# A nanobody on a helical face: worked problems in interface chemistry

The target is a DUF982 domain-containing protein from Rhizobiaceae, and the binder is a nanobody of 119 residues. The site is mostly helical and mixes two kinds of surface. Its middle is greasy, built from Met30, Phe31, Ala34, Leu49, Ala50, Ala53 and Ile56. Around that lie charged and polar groups: Arg27, Glu35 and Glu57, with Thr40, Tyr41 and Gln46 toward one end. A binder has to cover the greasy part with side chains that fit, and still satisfy the polar groups nearby.

Every structure and every outcome below is computed, not measured in a laboratory. Whether any of these designs really binds is unknown.

Target sequence: MLSVIWDNALAILLPGMPRAMEIKDPRNAMFVLAEKWPVTYGRAFQRALAFCAKAIEGKCSPSKARLAFLAAAREANVVVVR

Starting nanobody sequence: QVQLVESGGGLVQAGGSLRLSCAASGSIFFLLDVGWYRQAPGKQRELVATIDSDGDTDYADSVKGRFTISRDNAKNTVYLQMNSLKPEDTAVYYCRHWLSLEGFELDYWGQGTQVTVSS

Here is the predicted structure of the unmutated complex.
Amino acid sequence: MLSVIWDNALAILLPGMPRAMEIKDPRNAMFVLAEKWPVTYGRAFQRALAFCAKAIEGKCSPSKARLAFLAAAREANVVVVR
Amino acid sequence: QVQLVESGGGLVQAGGSLRLSCAASGSIFFLLDVGWYRQAPGKQRELVATIDSDGDTDYADSVKGRFTISRDNAKNTVYLQMNSLKPEDTAVYYCRHWLSLEGFELDYWGQGTQVTVSS
């Protein structure tokens, strides 16, 4: 399985975006962190990258990646609307 | 977004040495595989050396024993030490940072730095 979908997708509102973006799995989260995140630094940011990469490889639970992503959003002041 | 800045290129006589550097602007560097490519006029871009996130290296046959790739994760920087340079090493050298996972890829390139080896 290339990807495991989270039980409940997240919706986030990135700075400058008119609509919330759905984040449904670690692959989705990895792309957003790498390409669209408002910062490229931070402890929670790096942990989210690492756990999402591991989850894509099947080396940690998707739930751990989801929690790490939420921590990165809090750190970067990215609004979680769900 | 990650930005890559190469430095260290220039003109050198055959037999000389240069050290190239490529600094990345983001802390994602620790996850990335990194490498150096080169392109001589009228030729295709070719791989020179790679170093993965675990520190394992690989080299093109034409540079083995002469070039050494290394990385410093604390500085988000990759290096290419080029010794015993030959005129055929003349090219634009590009750094590349990438991550390849199942169904997910990142790929970043620098702007390139000129290396010219005179005989």
């Amino acid at each position: 399985m290339l990807s495991v979908i989270w039980d409940n997708a997240l919706a986030i509102l990135l700075p400058g975006m008119p609509r919330a973006m759905e984040i449904k799995d670690p692959r989705n989260a990895m792309f957003v962190l790498a390409e669209k995140w408002p910062v490229t630094y931070g402890r929670a940011f790096q942990r989210a990258l690492a756990f999402c990469a591991k989850a894509i490889e099947g080396k940690c639970s998707p739930s751990k990646a989801r929690l790490a992503f939420l921590a990165a959003a809090r750190e970067a002041n990215v609004v979680v609307v769900r | 977004q990650v930005q890559l800045v190469e430095s260290g290129g220039g003109l050198v006589q055959a037999g000389g040495s240069l050290r190239l550097s490529c600094a990345a602007s983001g802390s994602i560097f620790f996850l990335l595989d990194v490498g150096w490519y080169r392109q001589a006029p009228g030729k295709q871009r070719e791989l020179v050396a790679t170093i993965d996130s675990d520190g394992d290296t690989d080299y093109a046959d034409s540079v083995k024993g002469r070039f050494t790739i290394s990385r410093d994760n604390a500085k988000n920087t990759v290096y290419l030490q080029m010794n015993s340079l030959k005129p055929e090493d003349t090219a634009v050298y590009y750094c590349r940072h990438w991550l390849s996972l199942e169904g997910f890829e990142l790929d970043y390139w620098g702007q390139g730095t000129q290396v010219t080896v005179s005989s």

Residues are numbered by position along each chain, not by an antibody numbering scheme. In the starting model, the binder's first loop (CDR1) lays Ile28, Phe30 and Leu31 over the target's Ala34, Leu49, Ala50 and Gln46, while Ser27 bonds to Thr40. The third loop (CDR3) places Leu101, Phe104 and Leu106 on the greasy helices, and Tyr108 reaches Glu35. Each candidate below changes the working design, meaning the best one so far.

## S27A

Q: Ser27 sits in CDR1 beside the target's Thr40. Its backbone pairs with the Thr40 backbone, its side chain adds a hydrogen bond to that same backbone, and it rests against Gln46. The mutation to alanine removes the hydroxyl. Does S27A reduce the binder's affinity for the target?

A: No, the prediction leaves it about as it is, and the working design keeps Ser27. In the model, Ala27 retains the backbone pairing with Thr40 and touches Phe45 as well as Gln46. The side-chain hydrogen bond is gone, so it probably contributes little that the backbone pairing and the remaining contacts do not already supply.

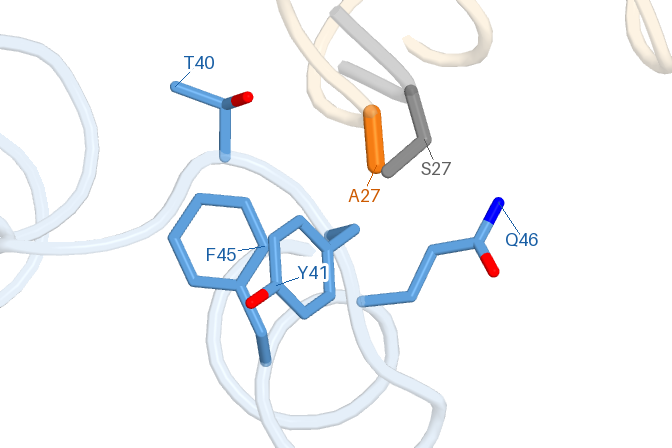
S27A in close-up, with the old side chain gray, the new one orange and the target's Thr40, Tyr41, Phe45 and Gln46 blue. Throughout, dashed lines are the polar contacts of just the one model drawn; the description keeps to bonds found in a majority of the models.

## G103E/F104Y

Q: Two neighbours in CDR3 change together. Gly103 makes a backbone hydrogen bond to the target's Arg27, and Phe104 lies against Arg27, Met30, Phe31 and Ile56. The mutations give position 103 a negative charge and add a hydroxyl to the ring at 104. Would G103E/F104Y likely compromise the hold of the binder on the target?

A: Yes, the predicted hold is weaker, and the working design is unchanged. The model gives no trustworthy placement for either new side chain, so contacts cannot explain the result. An acid near Arg27 might look attractive, but any such benefit does not carry the pair. One possible cost is the tyrosine hydroxyl, which is polar and would enter a largely greasy patch. The two effects are not separated here.

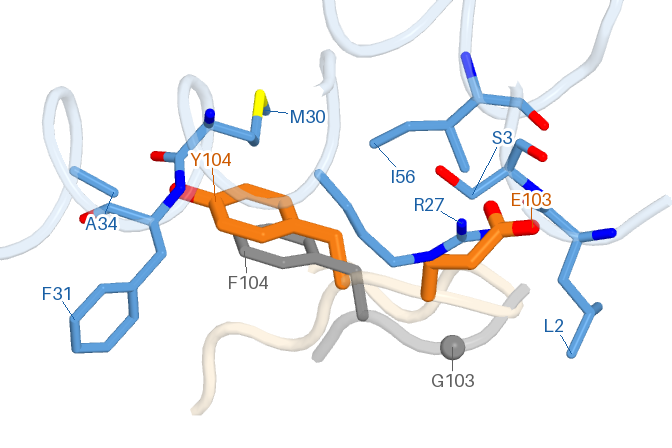
G103E/F104Y laid onto the earlier design's pose, with the target's Arg27, Met30, Phe31 and Ile56 among the residues drawn.

## Y108N

Q: Tyr108, in CDR3, forms a hydrogen bond with the target's Glu35. Asparagine is also polar, but it is shorter and has no aromatic ring. Summarise the binding consequence of the Y108N variant for the target.

A: Reduced binding, by prediction; Tyr108 stays. The pose of Asn108 is too uncertain to read contacts from. Since asparagine can still form hydrogen bonds, polarity alone seems not to be enough. The likelier loss is the size and reach of the tyrosine.

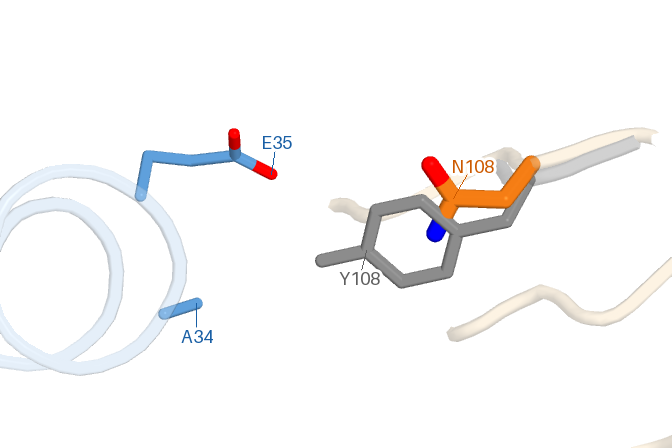
Y108N laid onto the earlier design's pose, beside the target's Ala34 and Glu35.

## S27L

Q: Back at Ser27, with its paired backbone at Thr40 and its contact with Gln46, the mutation now brings in a large, greasy side chain. Could you give me your best estimate of whether S27L strengthens, weakens or preserves binding to the target?

A: It weakens binding, by this computed estimate, and Ser27 remains in the working design. No dependable contacts can be assigned to Leu27. Alanine, which also lacks the hydroxyl, is predicted to be tolerated here, so the missing hydrogen bond is a poor explanation. The bulk of leucine is a more plausible one.

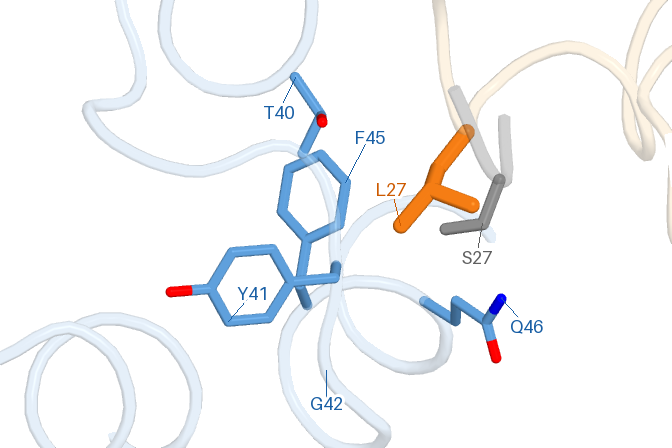
S27L in close-up, with the target's Thr40, Tyr41, Gly42, Phe45 and Gln46.

## S27N/I28F

Q: This candidate changes Ser27 again, along with its neighbour Ile28, which packs against the target's Ala34 and Leu49. Asparagine is larger than serine, and phenylalanine is larger than isoleucine. Assuming the S27N/I28F variant were built, would it beat the working design at binding the target?

A: Probably not; it is predicted to fall short, so neither mutation is kept. Neither new residue has a pose firm enough to interpret. Both changes add bulk where the loop already lies close to the target, which may be the difficulty, but the pair cannot show which one matters more.

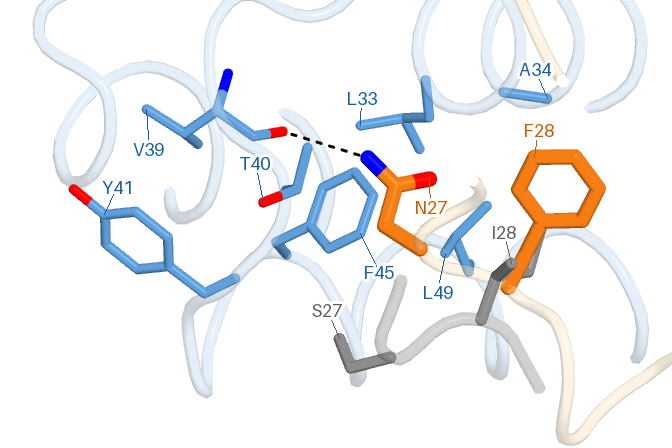
S27N/I28F in close-up, with the target's Ala34, Thr40, Tyr41, Phe45 and Leu49 among the residues drawn.

## L101V/L106W

Q: Two CDR3 leucines change at once. Leu101 nestles against the target's Ala53, Ile56 and Glu57, and Leu106 covers Ala34. Valine is a little smaller than leucine, while tryptophan is much larger. I wonder if you could help me understand the effect of L101V/L106W on how well the binder recognises the target.

A: Predicted recognition suffers, and both leucines stay. The model does not settle on a reliable arrangement for Val101 or Trp106. All the side chains involved are greasy, so a change of polarity is not the obvious cause. A mismatch in size is a reasonable inference, with the share of each mutation unknown.

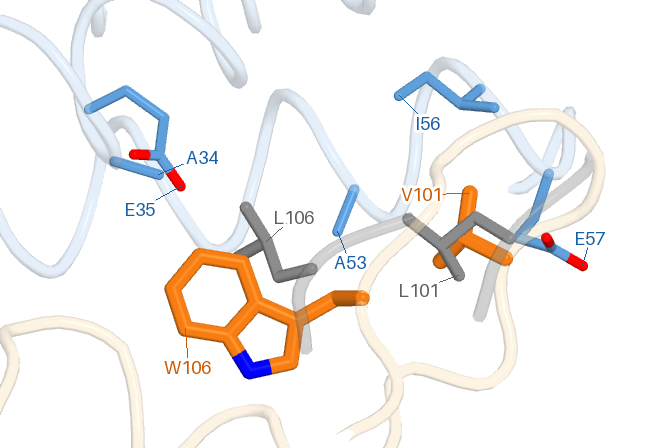
L101V/L106W in close-up, with the target's Ala34, Glu35, Ala53, Ile56 and Glu57.

## L106P

Q: Leu106 now changes alone. It packs on the target's Ala34, and proline would replace its flexible side chain with a compact ring that also restricts the backbone. Does L106P reduce the binder's affinity for the target?

A: Yes, the predicted affinity falls, and Leu106 is retained. There is no confident position for Pro106, so the lost contact can only be presumed. Proline offers less greasy surface than leucine and stiffens the loop; either could account for the result.

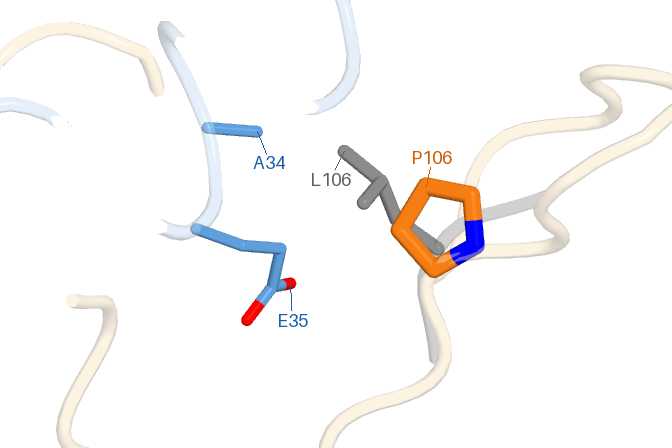
L106P laid onto the earlier design's pose, beside the target's Ala34 and Glu35.

## G26S

Q: Gly26 lies at the start of CDR1 and makes only marginal contact with the target's Thr40. Serine adds a small polar side chain. Would G26S likely compromise the hold of the binder on the target?

A: Unlikely; the predicted hold tightens by a large margin, and Ser26 is carried forward. In the new model Ser26 sits firmly against Thr40. A small side chain seems to fill space that glycine leaves open, and its polarity suits a threonine neighbour. That one added contact is modest beside the size of the predicted gain, so it may not be the whole story.

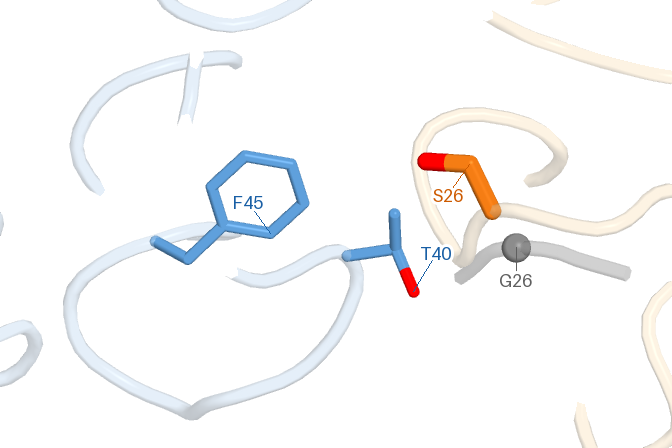
G26S in close-up, with the target's Thr40 and Phe45.

## E102T

Q: In the working design, which now has Ser26, the CDR3 residue Glu102 touches the target's Met1 and makes a backbone hydrogen bond to Arg27. Threonine is smaller and uncharged. Summarise the binding consequence of the E102T variant for the target.

A: Enhanced binding, by prediction, and Thr102 joins Ser26 in the working design. The contact with Met1 disappears. The backbone bond to Arg27 stays, and Thr102 gains both a backbone and a side-chain hydrogen bond to Glu57. Replacing an acid near the acidic Glu57 with a neutral residue probably removes a repulsion.

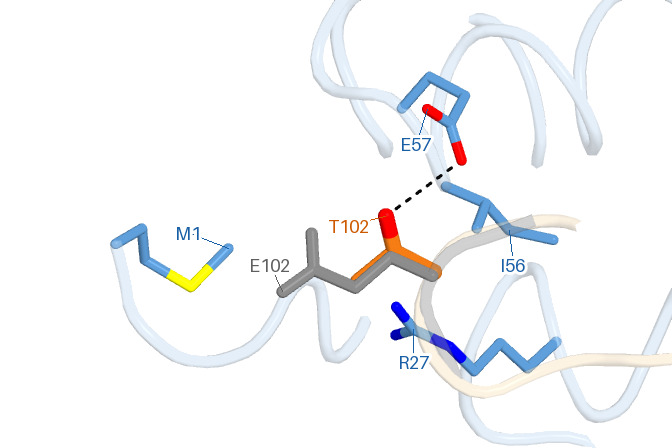
E102T in close-up, with the target's Met1, Arg27, Ile56 and Glu57.

## L101H

Q: Leu101 still rests on the target's Ala53, Ile56 and Glu57. Histidine replaces its greasy side chain with a polar ring. Could you give me your best estimate of whether L101H strengthens, weakens or preserves binding to the target?

A: It weakens binding severely, by this computed estimate, and Leu101 stays. His101 has no well-defined pose. A polar ring is a poor match for Ala53 and Ile56, and the nearby Glu57 evidently does not make up for that in the prediction.

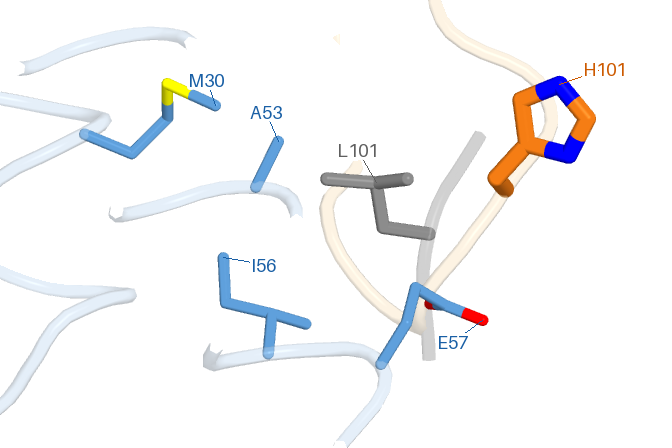
L101H laid onto the earlier design's pose, with the target's Met30, Ala53, Ile56 and Glu57.

## F30S/Y108G

Q: This candidate removes two aromatic rings, one from each loop. Phe30 covers the target's Gln46, Leu49 and Ala50, while Tyr108 both packs against Glu35 and hydrogen bonds to it. Assuming the F30S/Y108G variant were built, would it beat the working design at binding the target?

A: Probably not; it is predicted to fall far short, and both aromatics remain. Neither Ser30 nor Gly108 is placed with confidence. Losing so much side-chain surface at two positions is the likely reason, though the pair cannot divide the blame.

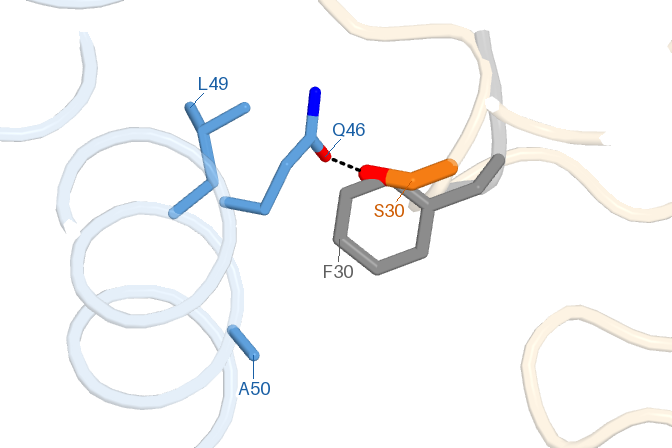
The F30S part of the candidate in close-up, with the target's Gln46, Leu49 and Ala50.

## S26G

Q: Here position 26 returns to its original glycine, now with Thr102 in place. Ser26 packs on the target's Thr40. I wonder if you could help me understand the effect of S26G on how well the binder recognises the target.

A: Predicted recognition suffers, and Ser26 stays. Gly26 again only grazes Thr40, and the neighbouring Ser25 loses its backbone hydrogen bond to Thr40. The same exchange has now been modelled in both directions, and serine comes out ahead each time. The small side chain probably helps hold this stretch of loop against Thr40.

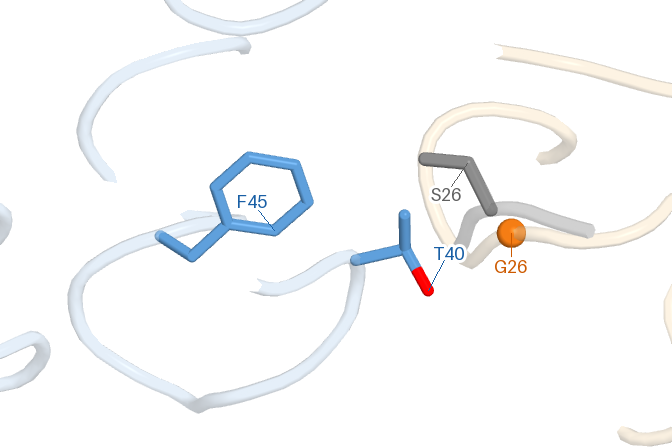
S26G in close-up, with the target's Thr40 and Phe45.

## L31I/V34N

Q: Leu31, in CDR1, packs on the target's Leu49. Val34, in the same loop, has no steady contact with the target. One mutation exchanges a greasy side chain for another of similar size; the other makes a greasy position polar. Does L31I/V34N reduce the binder's affinity for the target?

A: No, the predicted affinity rises, and both Ile31 and Asn34 are carried forward. The contacts do not explain why. Ile31 has only slight contact with Met30 and Leu49, and Asn34 still has no steady contact with the target. Any benefit may come from within the binder, but that is a guess, and neither mutation can be credited alone.

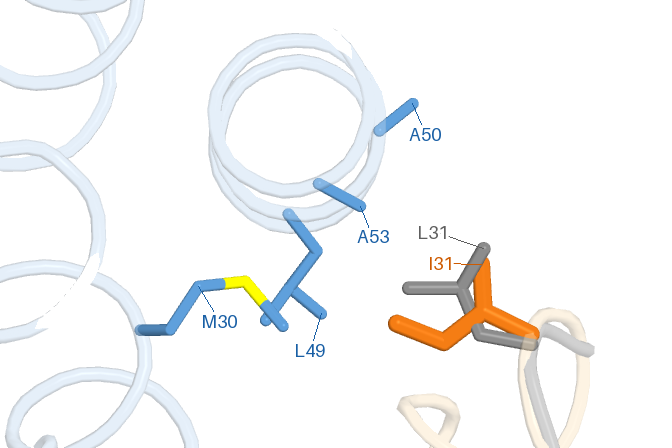
The L31I part of the candidate in close-up, with the target's Met30, Leu49, Ala50 and Ala53.

## T102S

Q: Thr102 makes backbone hydrogen bonds to the target's Arg27 and Glu57, plus a side-chain hydrogen bond to Glu57. Serine keeps the hydroxyl but drops a methyl group. Would T102S likely compromise the hold of the binder on the target?

A: Unlikely; the predicted hold stays about the same, and the working design keeps Thr102. Ser102 preserves both backbone bonds but not the side-chain bond to Glu57, while Phe104 gains contact with Ile56. The side-chain bond therefore seems dispensable, which fits the idea that a small, neutral residue is what matters here.

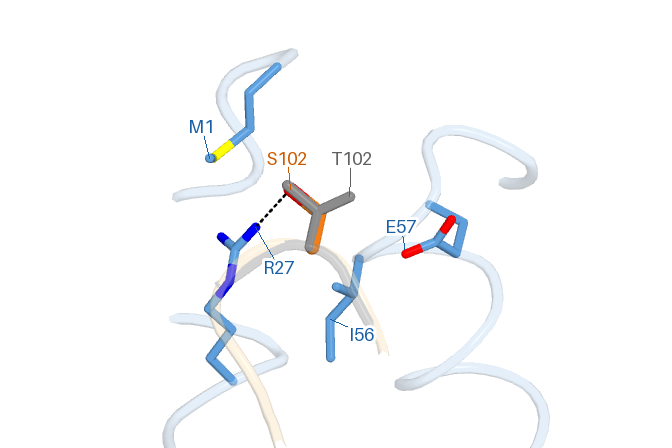
T102S in close-up, with the target's Met1, Arg27, Ile56 and Glu57.

## L106M

Q: Leu106, still covering the target's Ala34, changes to methionine, which is also greasy but longer and unbranched. Summarise the binding consequence of the L106M variant for the target.

A: Reduced binding, by prediction, so Leu106 stays. Met106 does keep the contact with Ala34, but nearby Tyr108 no longer packs against Glu35. Greasiness alone appears insufficient; the shape of the side chain probably matters to its surroundings too.

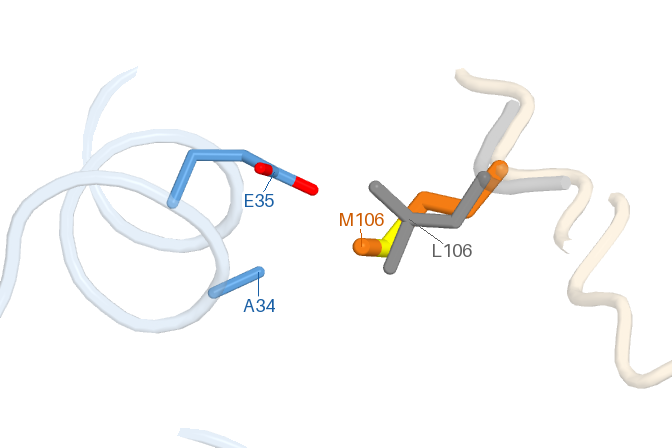
L106M in close-up, with the target's Ala34 and Glu35.

## I28F/F30A

Q: Two CDR1 contacts change in opposite directions. Ile28, against the target's Ala34 and Leu49, becomes larger; Phe30, against Gln46, Leu49 and Ala50, becomes much smaller. Could you give me your best estimate of whether I28F/F30A strengthens, weakens or preserves binding to the target?

A: It weakens binding severely, by this computed estimate, and both original residues stay. The model cannot place either replacement reliably. Extra bulk at 28 probably does not substitute for the ring lost at 30, but the separate costs are unknown.

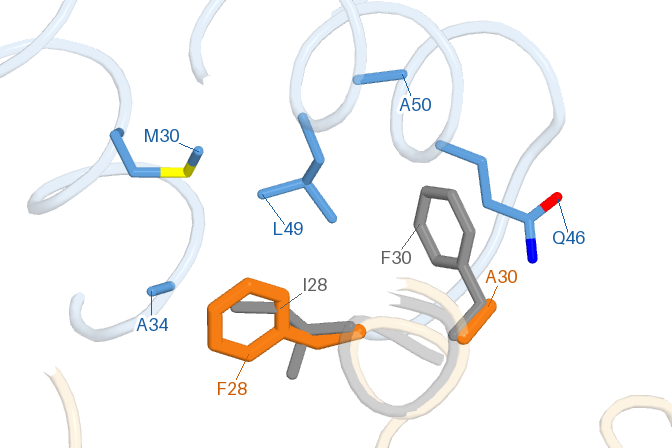
I28F/F30A in close-up, with the target's Met30, Ala34, Gln46, Leu49 and Ala50.

## S27D/G103R

Q: This candidate adds a charge to each loop. Ser27 bonds to the target's Thr40 through backbone and side chain, touches Tyr41 and Gln46, and makes a backbone hydrogen bond to Gln46. Gly103 now has only slight contact with Arg27. Assuming the S27D/G103R variant were built, would it beat the working design at binding the target?

A: Probably not; it is predicted to fall far short, and neither mutation is kept. Asp27 holds on to the backbone pairing with Thr40 and the contact with Tyr41, but loses the side-chain bond and both interactions with Gln46. Arg103 brings a positive charge close to the target's Arg27, where repulsion is likely. The pair does not reveal which change costs more.

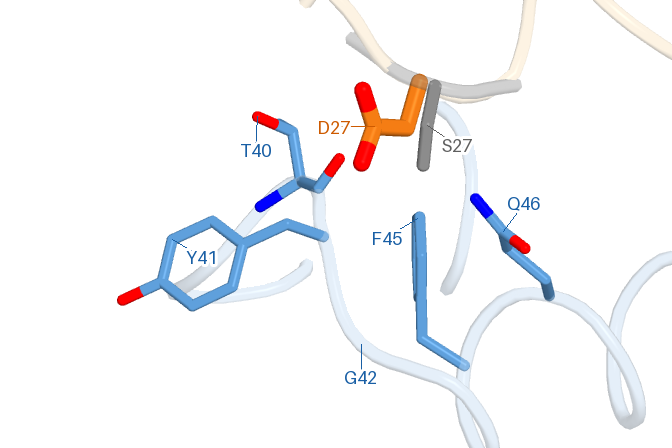
The S27D part of the candidate in close-up, with the target's Thr40, Tyr41, Gly42, Phe45 and Gln46.

## The final design

The best design overall is the one reached with L31I/V34N. It carries G26S, E102T, L31I and V34N, and is predicted to bind far better than the starting nanobody.

Final nanobody sequence: QVQLVESGGGLVQAGGSLRLSCAASSSIFFILDNGWYRQAPGKQRELVATIDSDGDTDYADSVKGRFTISRDNAKNTVYLQMNSLKPEDTAVYYCRHWLSLTGFELDYWGQGTQVTVSS

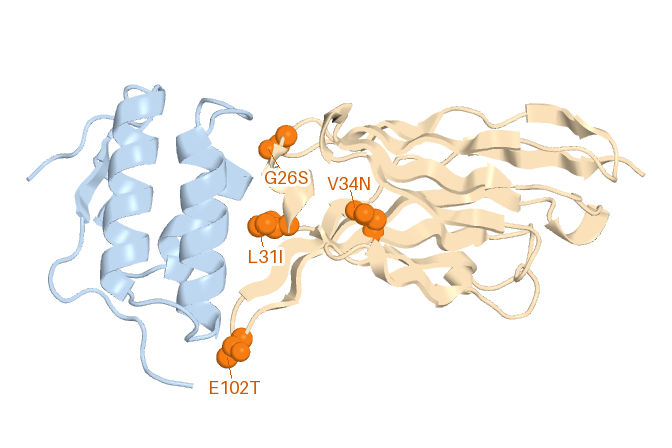
The whole final complex, with the target pale blue, the binder pale orange and the side chains that differ from the start shown as orange spheres.

## What this target wants from a binder

The predictions favor a greasy core framed by small, neutral residues. In CDR3, Leu101 belongs against Ala53 and Ile56, where histidine is predicted to be very costly. Leu106 over Ala34 looks particular about shape: proline and methionine each fare worse alone, and tryptophan fares worse in a pair. Tyr108 serves Glu35 with an aromatic ring as well as a hydrogen bond, and asparagine does not replace it.

In CDR1, Ile28 and Phe30 cover Ala34, Leu49 and Ala50. Keeping both is the safer choice, though their replacements were modelled only in combinations. Phe104 is likewise best left alone, on the weaker evidence of a single paired candidate.

Near Thr40, the predictions favor serine at 26 over glycine, and a small residue at 27, where serine and alanine come out level and leucine does worse. Near Glu57, position 102 favors a small, neutral side chain, with threonine and serine about equal and glutamate behind threonine. Charges at 103, beside Arg27, appear only in losing pairs, so glycine is the cautious choice. The gain from Ile31 and Asn34 is worth keeping, but its cause remains open.